The target is a STAS domain-containing protein from Pseudomonadota, possibly represented here by a single domain.

Target sequence: MSQMTVEDANTWHLSGELTFATVSALFAELHQRAQQTWPQTIDLRDVTHTDSAGLALLIELRRQTQNSPLVFRNLPTQMMTLANVHSVQALLI

Starting nanobody (VHH), numbered sequentially along the chain: DVQLVESGGGLVQPGGSLRLSCAASESIFSRYNLAWYRQGPGEQRELVAVILLRGEPIYADSVKGRFTISRDNAKNMVYLLMSNLRPEDTAVYYCNRFFLGPWGQGTQVTVSS

Here is the predicted structure of the unmutated complex.
């Protein structure tokens, strides 16, 4: 299960699982919300579990916002480990 | 506008191999991370593998070690080499931009003795 909430005008909050089971629905919800504008920051402090699909989600969000890149805060240790294994840490920071 | 074409599916025995191909227009190939998805009978479409613009592959756990995704920049092609195929790999396979529609016709892979 995953959830997106708006913390304030510039920050959105993701919680729960970012996995192969959840990322397609989460991607749709994020894009529905972003039809007008993306936030500056996505906070991940309450993400409880992730896999390589969660990593791929964040990489794709950065690709879509490369002119004003999303800032990811509180990346889970598990996510950073996956990014290191795939040598893509720079795509998240 | 559908600018991705899947091919290479077929009937194969368990343990066999197939290579799927995805022809993409230059504009899609050069600008998007690309992925293979599959949808089995009565199931939701699931992500199988991703090939990033920079060439890094990412795999679902269910196919890791058996499938290889690759890209040929000169031909604007993405491939999925499937080996050690199992009956549960039976599905229509789709190539698309990561998490974006629209979807093509797909290519059927059937693993059966």

All structures and binding effects described here come from computer modelling, not from measurement.

## Round 1: position 52

The edit p.Leu52Trp replaces a binder CDR2 leucine that packs against Ile59 in a target helix. For this edit, the model expects binding to fall. The variant cannot be placed on the target with confidence, so its contacts are unknown. The indole ring may be too bulky for the space beside Ile59.

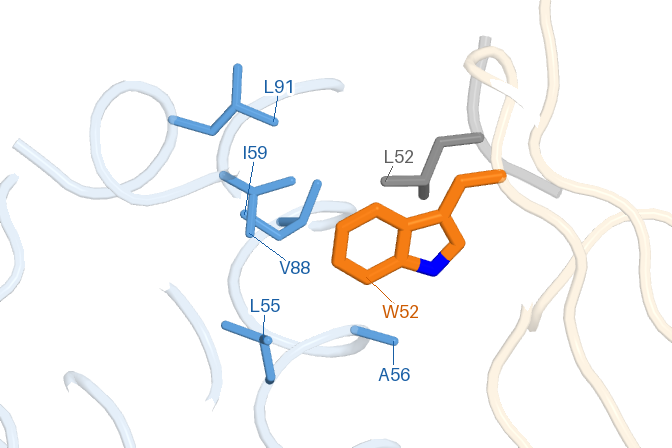
Close-up of p.Leu52Trp with target Leu55, Ala56, Ile59, Val88 and Leu91, showing the old side chain in gray, the new one in orange and target residues in blue. The close-ups each come from a single predicted structure, whose polar contacts are dashed; only those that persist from model to model count as bonds in the text.

## Round 2: position 32

In CDR1, p.Tyr32His changes a tyrosine that lies against target Arg63. Modelled in complex with the target, the variant is seemingly no different as a binder, and the running best stays. His32 only grazes Arg63, which suggests that close packing by the larger ring is not essential.

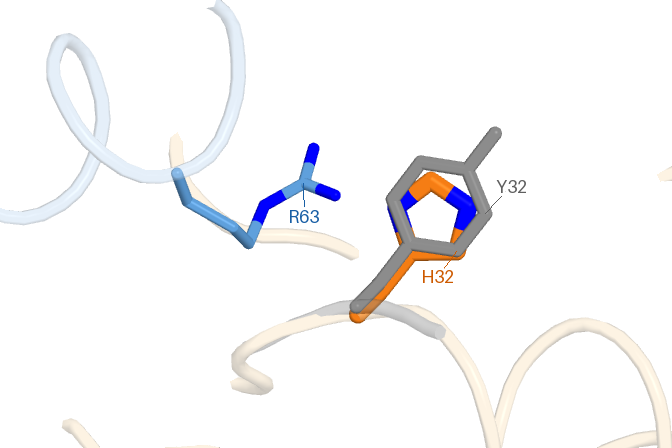
The p.Tyr32His edit beside target Arg63.

## Round 3: position 98

The edit p.Phe98Gly removes a CDR3 ring that rests on target Ala56 and Glu60. Owing to this edit, the complex is predicted to weaken. No reliable binding arrangement emerges. Glycine probably leaves the surface over Ala56 uncovered and may also loosen the loop.

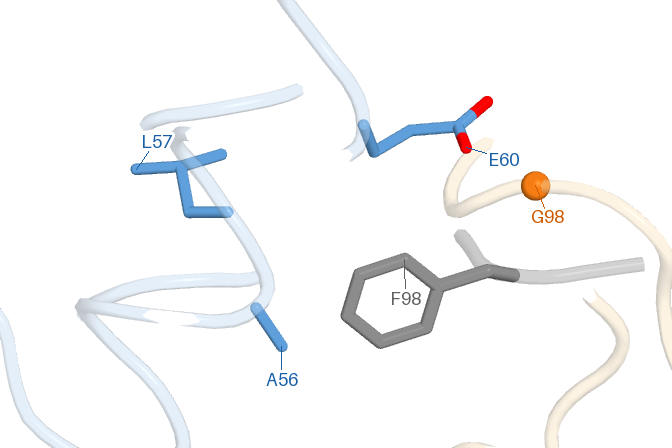
The p.Phe98Gly edit with target Ala56, Leu57 and Glu60.

## Round 4: positions 33 and 53

The pair p.Asn33Val/p.Leu53Gln alters a CDR1 asparagine that hydrogen-bonds to target Glu60 and a CDR2 leucine that brushes target Arg63. For this pair, the model expects binding to fall. The variant's placement is uncertain. Valine's side chain cannot form a hydrogen bond, which offers a plausible explanation, but the effects of the two edits cannot be separated.

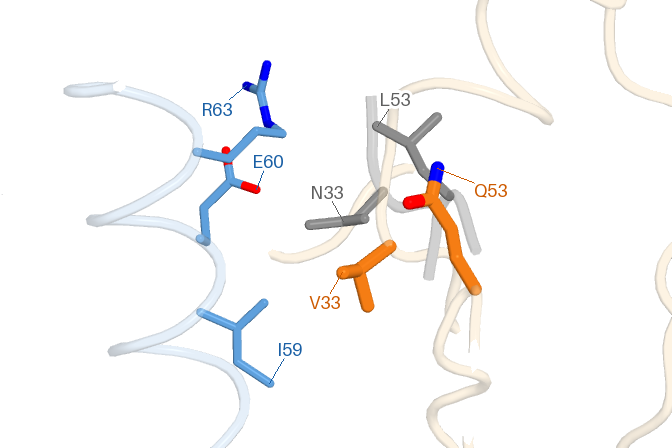
The p.Asn33Val/p.Leu53Gln edits with target Ile59, Glu60 and Arg63.

## Round 5: position 56

In CDR2, p.Glu56Val replaces a glutamate that packs against target Val88. The modelled variant seemingly binds about as well as the running best, which is still the starting design. Val56 makes only glancing contact with target His86 and Val88. Neither the charge nor the length of glutamate appears necessary here.

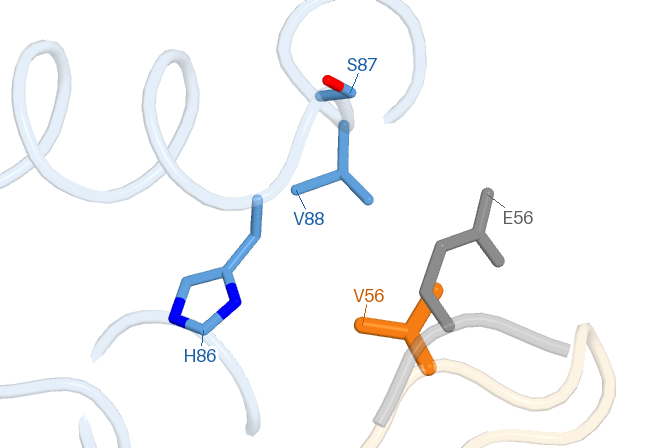
The p.Glu56Val edit with target His86, Ser87 and Val88.

## Round 6: position 54

The edit p.Arg54Ile changes a CDR2 arginine in marginal contact with target Leu91. Owing to this edit, the complex is predicted to strengthen, and the variant becomes the running best. Ile54 lightly touches target Val88 and Leu91, while binder Glu56 now packs against target His86 and hydrogen-bonds to it. An aliphatic side chain probably suits these nonpolar neighbours better than a charged one, and part of the benefit may come indirectly from how the loop settles.

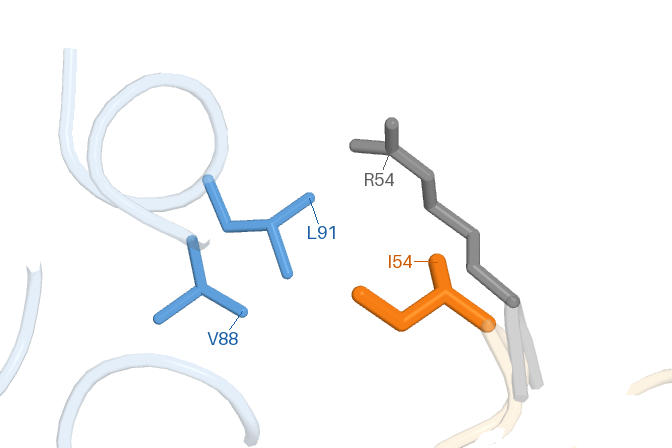
The p.Arg54Ile edit with target Val88 and Leu91.

## Round 7: position 52

With Ile54 carried forward, p.Leu52Ile swaps the binder leucine lying against target Ile59 for its isomer. For this edit, the model expects binding to fall sharply. It finds no dependable arrangement of the complex. Isoleucine matches leucine in size but branches closer to the backbone, so shape seems to matter here as well as bulk.

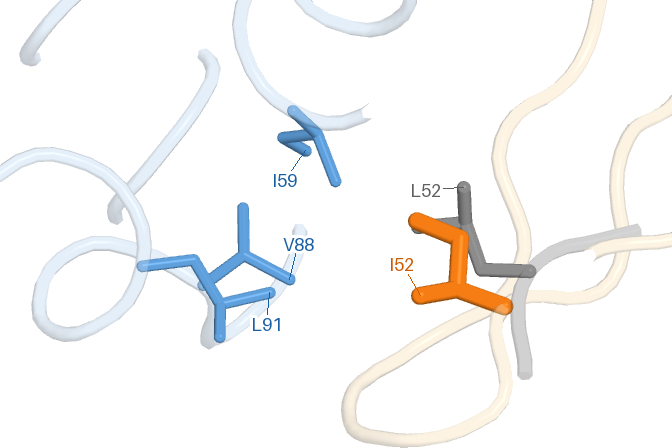
The p.Leu52Ile edit with target Ile59, Val88 and Leu91.

## Round 8: position 52

The edit p.Leu52Trp is now made in the Ile54 design, where binder Leu52 still meets target Ile59. Modelled with the target, this variant is seemingly a much weaker binder than the running best. Its position on the target is again unresolved. The nearby change at 54 apparently creates no room for an indole ring.

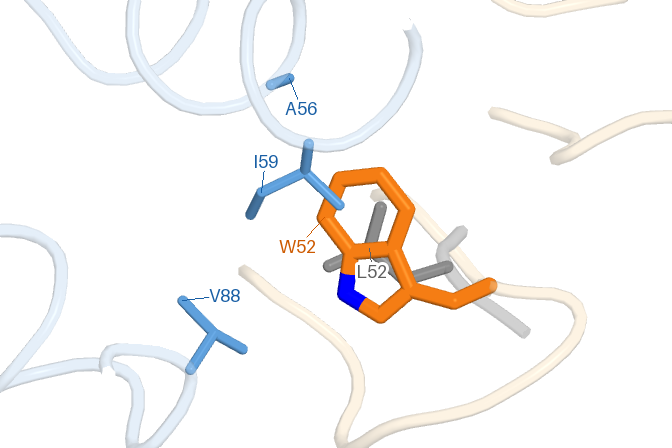
The p.Leu52Trp edit with target Ala56, Ile59 and Val88.

## Round 9: positions 32 and 58

The pair p.Tyr32His/p.Ile58Phe changes the CDR1 tyrosine against target Arg63 and a CDR2 isoleucine against target Ser52. Owing to these edits, the complex is predicted to strengthen, and both enter the running best.

His32 packs on Arg63 and adds a hydrogen bond to it. Phe58 spans target Ser52, Leu55, Ala56 and His86, plausibly because a flat ring covers more of this surface than isoleucine can. The histidine edit made little difference alone in round 2, which hints at a role for Phe58. However, that design lacked Ile54 and the His32 hydrogen bond, so either edit may contribute.

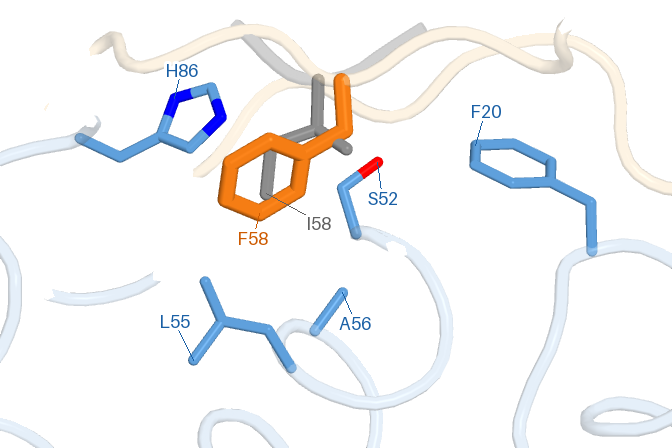
The p.Ile58Phe edit with target Phe20, Ser52, Leu55, Ala56 and His86.

## Round 10: position 58

The edit p.Phe58Gly removes the ring covering target Ser52, Leu55, Ala56 and His86. For this edit, the model expects binding to drop steeply. Gly58 scarcely reaches target Phe20 and Ser52, and the rest of the interface shifts. Binder Val50, Leu52 and Ile54 gain packing on target Phe20, Ala56 and Val88, respectively. Meanwhile, binder Leu52 leaves target Ile59, and the hydrogen bonds from the binder's Arg31 backbone to target Arg63 and from binder Asn33 to target Glu60 are lost. The ring thus seems to help seat the whole nanobody.

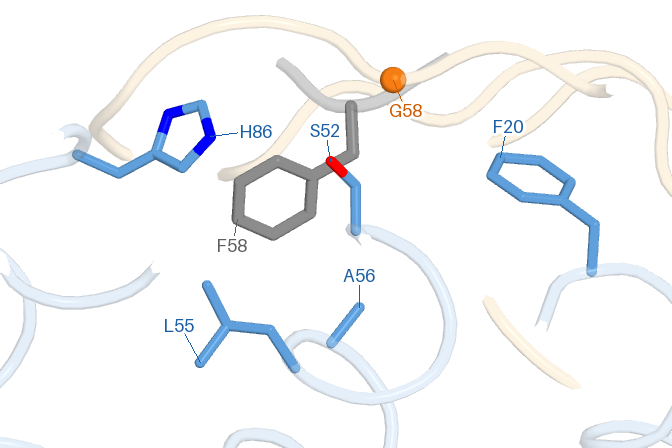
The p.Phe58Gly edit with target Phe20, Ser52, Leu55, Ala56 and His86.

## Round 11: positions 58 and 100

In p.Phe58Ile/p.Leu100Phe, the ring over target Ser52, Leu55, Ala56 and His86 reverts to isoleucine, and a CDR3 leucine against target Phe27 becomes aromatic. The modelled variant is seemingly a far weaker binder. Ile58 retains only Ser52, while Phe100 still packs on Phe27. Reduced coverage at 58 would be consistent with round 10, although a penalty from the larger residue at 100 cannot be excluded.

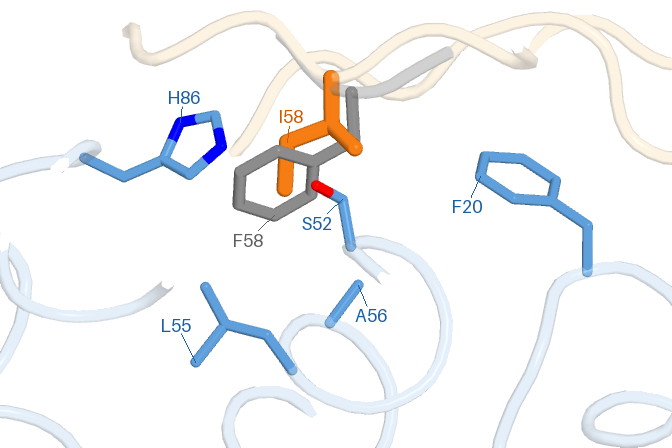
The p.Phe58Ile edit with target Phe20, Ser52, Leu55, Ala56 and His86.

## Round 12: positions 52 and 100

The pair p.Leu52Ile/p.Leu100Ile replaces the binder leucines that contact target Ile59 and Phe27, respectively. Owing to these edits, the complex is predicted to weaken greatly. Ile52 does pack against Ile59 this time, but Ile100 has no persistent contact with the target. Round 7 shows that Ile52 alone can carry a large predicted cost, so the loss of the Phe27 contact need not be the main cause.

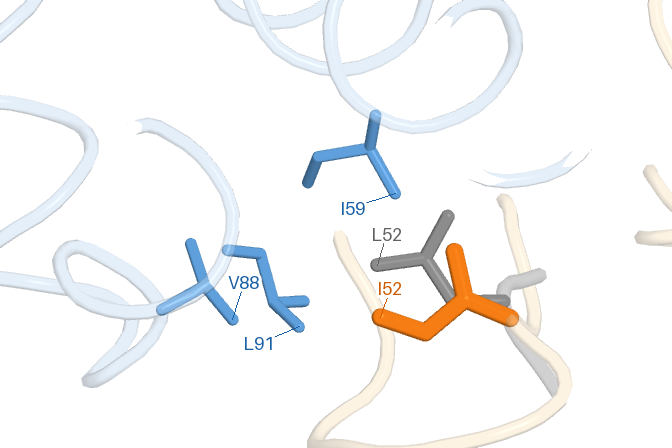
The p.Leu52Ile edit with target Ile59, Val88 and Leu91.

## Round 13: position 54

The edit p.Ile54Pro changes the CDR2 residue that skims target Val88 and Leu91. For this edit, the model expects binding to fall markedly. Pro54 keeps only a faint contact with Leu91. So small a change in contacts hardly explains the result. Proline restricts the backbone and lacks an amide hydrogen, and may therefore strain the loop that carries Leu52 and Phe58.

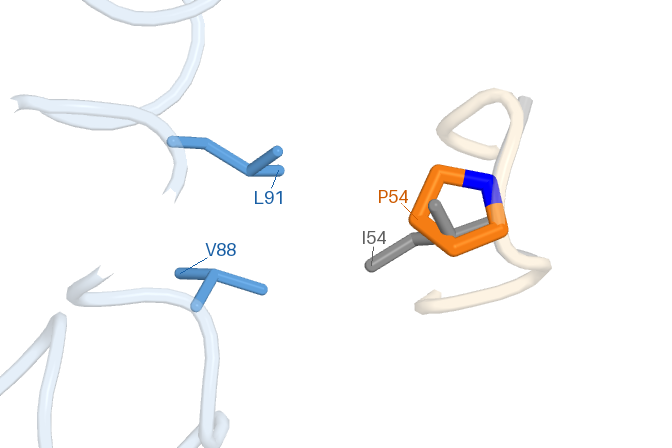
The p.Ile54Pro edit with target Val88 and Leu91.

## Round 14: position 98

In CDR3, p.Phe98Leu replaces the ring lying on target Ala56 and Glu60. Modelled in complex with the target, the variant is seemingly a much stronger binder, and it becomes the running best. Leu98 packs on Ala56 alone, so added contact at this position does not account for the gain. Leucine may cover Ala56 without crowding Glu60, the hydrogen-bond partner of binder Asn33. Taken with the glycine result in round 3, this suggests a preference for a nonpolar side chain of intermediate size.

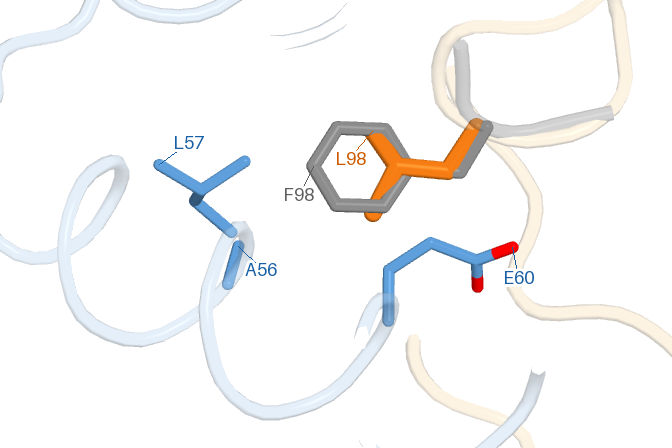
The p.Phe98Leu edit with target Ala56, Leu57 and Glu60.

## Round 15: positions 28 and 56

With Leu98 in place, p.Ile28Asn/p.Glu56Thr changes a CDR1 isoleucine with no lasting target contact and the CDR2 glutamate that packs against and hydrogen-bonds to target His86. After these edits, the complex is predicted to hold much as before, and neither is carried forward. Asn28 also stays clear of the target, while Thr56 keeps the packing on His86 without the hydrogen bond. That bond appears dispensable, in keeping with the tolerance for valine in round 5.

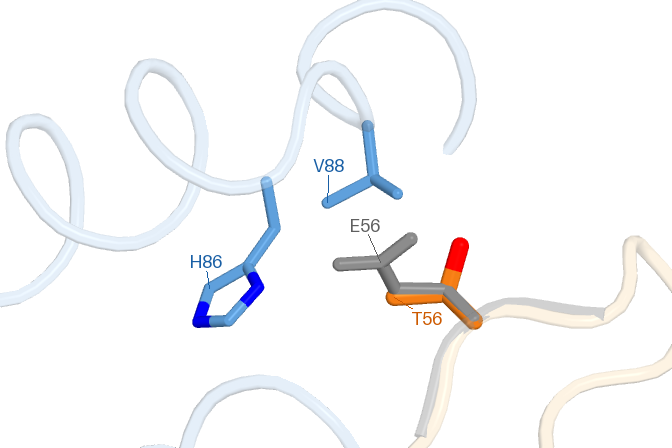
The p.Glu56Thr edit with target His86 and Val88.

## Round 16: position 57

The edit p.Pro57Ser replaces a CDR2 proline at the fringe of target His86. For this edit, the model expects binding to hold, and the running best is unchanged. Ser57 touches His86 just as lightly. The position seems peripheral, with little need for proline's rigidity.

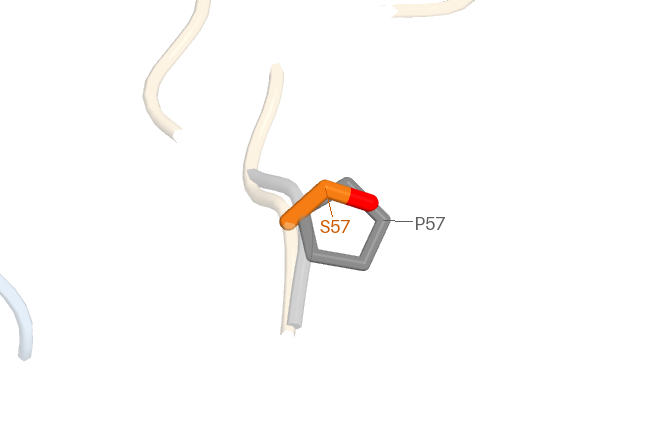
The p.Pro57Ser edit, with no target residue near enough to be drawn.

## Round 17: position 58

The edit p.Phe58Tyr adds a hydroxyl to the ring that, in the running best, packs against target Phe20, Ser52, Leu55, Ala56 and His86. The modelled variant is seemingly a weaker binder and is not retained. Tyr58 meets the same residues, so the contacts alone do not explain the decline. The hydroxyl may be crowded or partly buried without a hydrogen-bond partner.

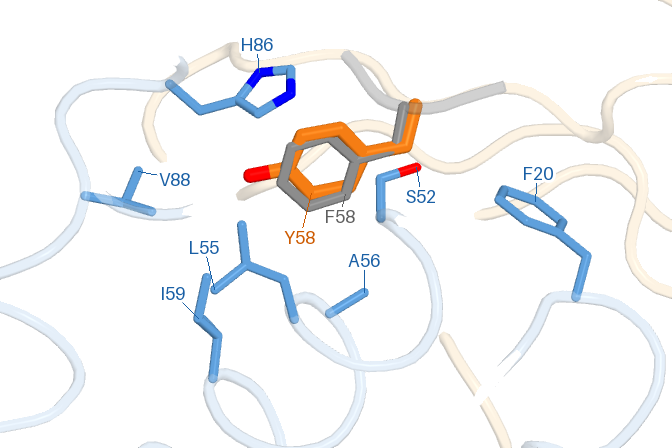
The p.Phe58Tyr edit with target Phe20, Ser52, Leu55, Ala56, Ile59, His86 and Val88.

## Final design and target preferences

The overall best is the round 14 design, p.Tyr32His/p.Arg54Ile/p.Ile58Phe/p.Phe98Leu. Its interface is modelled with confidence, and it is predicted to bind far better than the starting nanobody.

Final sequence: DVQLVESGGGLVQPGGSLRLSCAASESIFSRHNLAWYRQGPGEQRELVAVILLIGEPFYADSVKGRFTISRDNAKNMVYLLMSNLRPEDTAVYYCNRLFLGPWGQGTQVTVSS

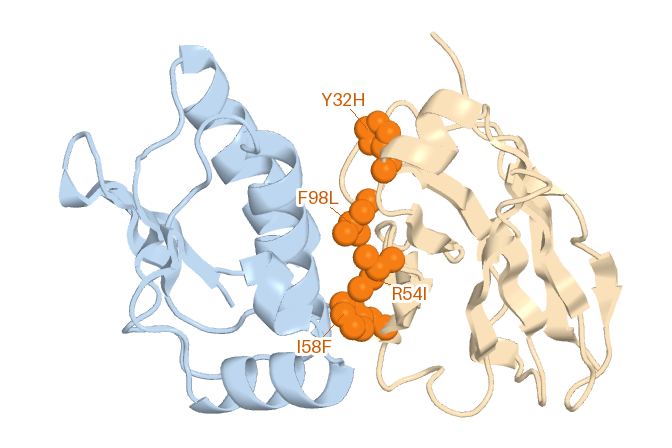
The whole final complex, with the target in pale blue, the binder in pale orange and side chains that differ from the start as orange spheres.

The predictions favor closely fitted nonpolar side chains along the target helix that runs through Ser52, Leu55, Ala56 and Ile59. On the binder, these are phenylalanine at 58, which also reaches target Phe20 and His86, leucine at 52 against target Ile59, and leucine at 98 over target Ala56. Isoleucine is favored at binder position 54, near target Val88 and Leu91.

The favored design also meets the target's charged residues with hydrogen bonds, from binder Asn33 to Glu60 and from binder His32 and the Arg31 backbone to Arg63. Binder Leu100 rests on target Phe27, although neither it nor Asn33 is edited in isolation. Further packing comes from binder residues that are never varied: Phe99 on target Val23, Ser24, Phe27, Leu57 and Glu60, Val50 on target Ala56, and framework Leu47 and Ala60 on target Phe20.

Binder positions 28, 56 and 57 appear tolerant of the replacements tried. The predictions disfavor tryptophan or isoleucine at 52, proline at 54, glycine or tyrosine at 58, and glycine or a return to phenylalanine at 98. At the central positions, they favor a side chain of matching shape over one that is merely large or hydrophobic.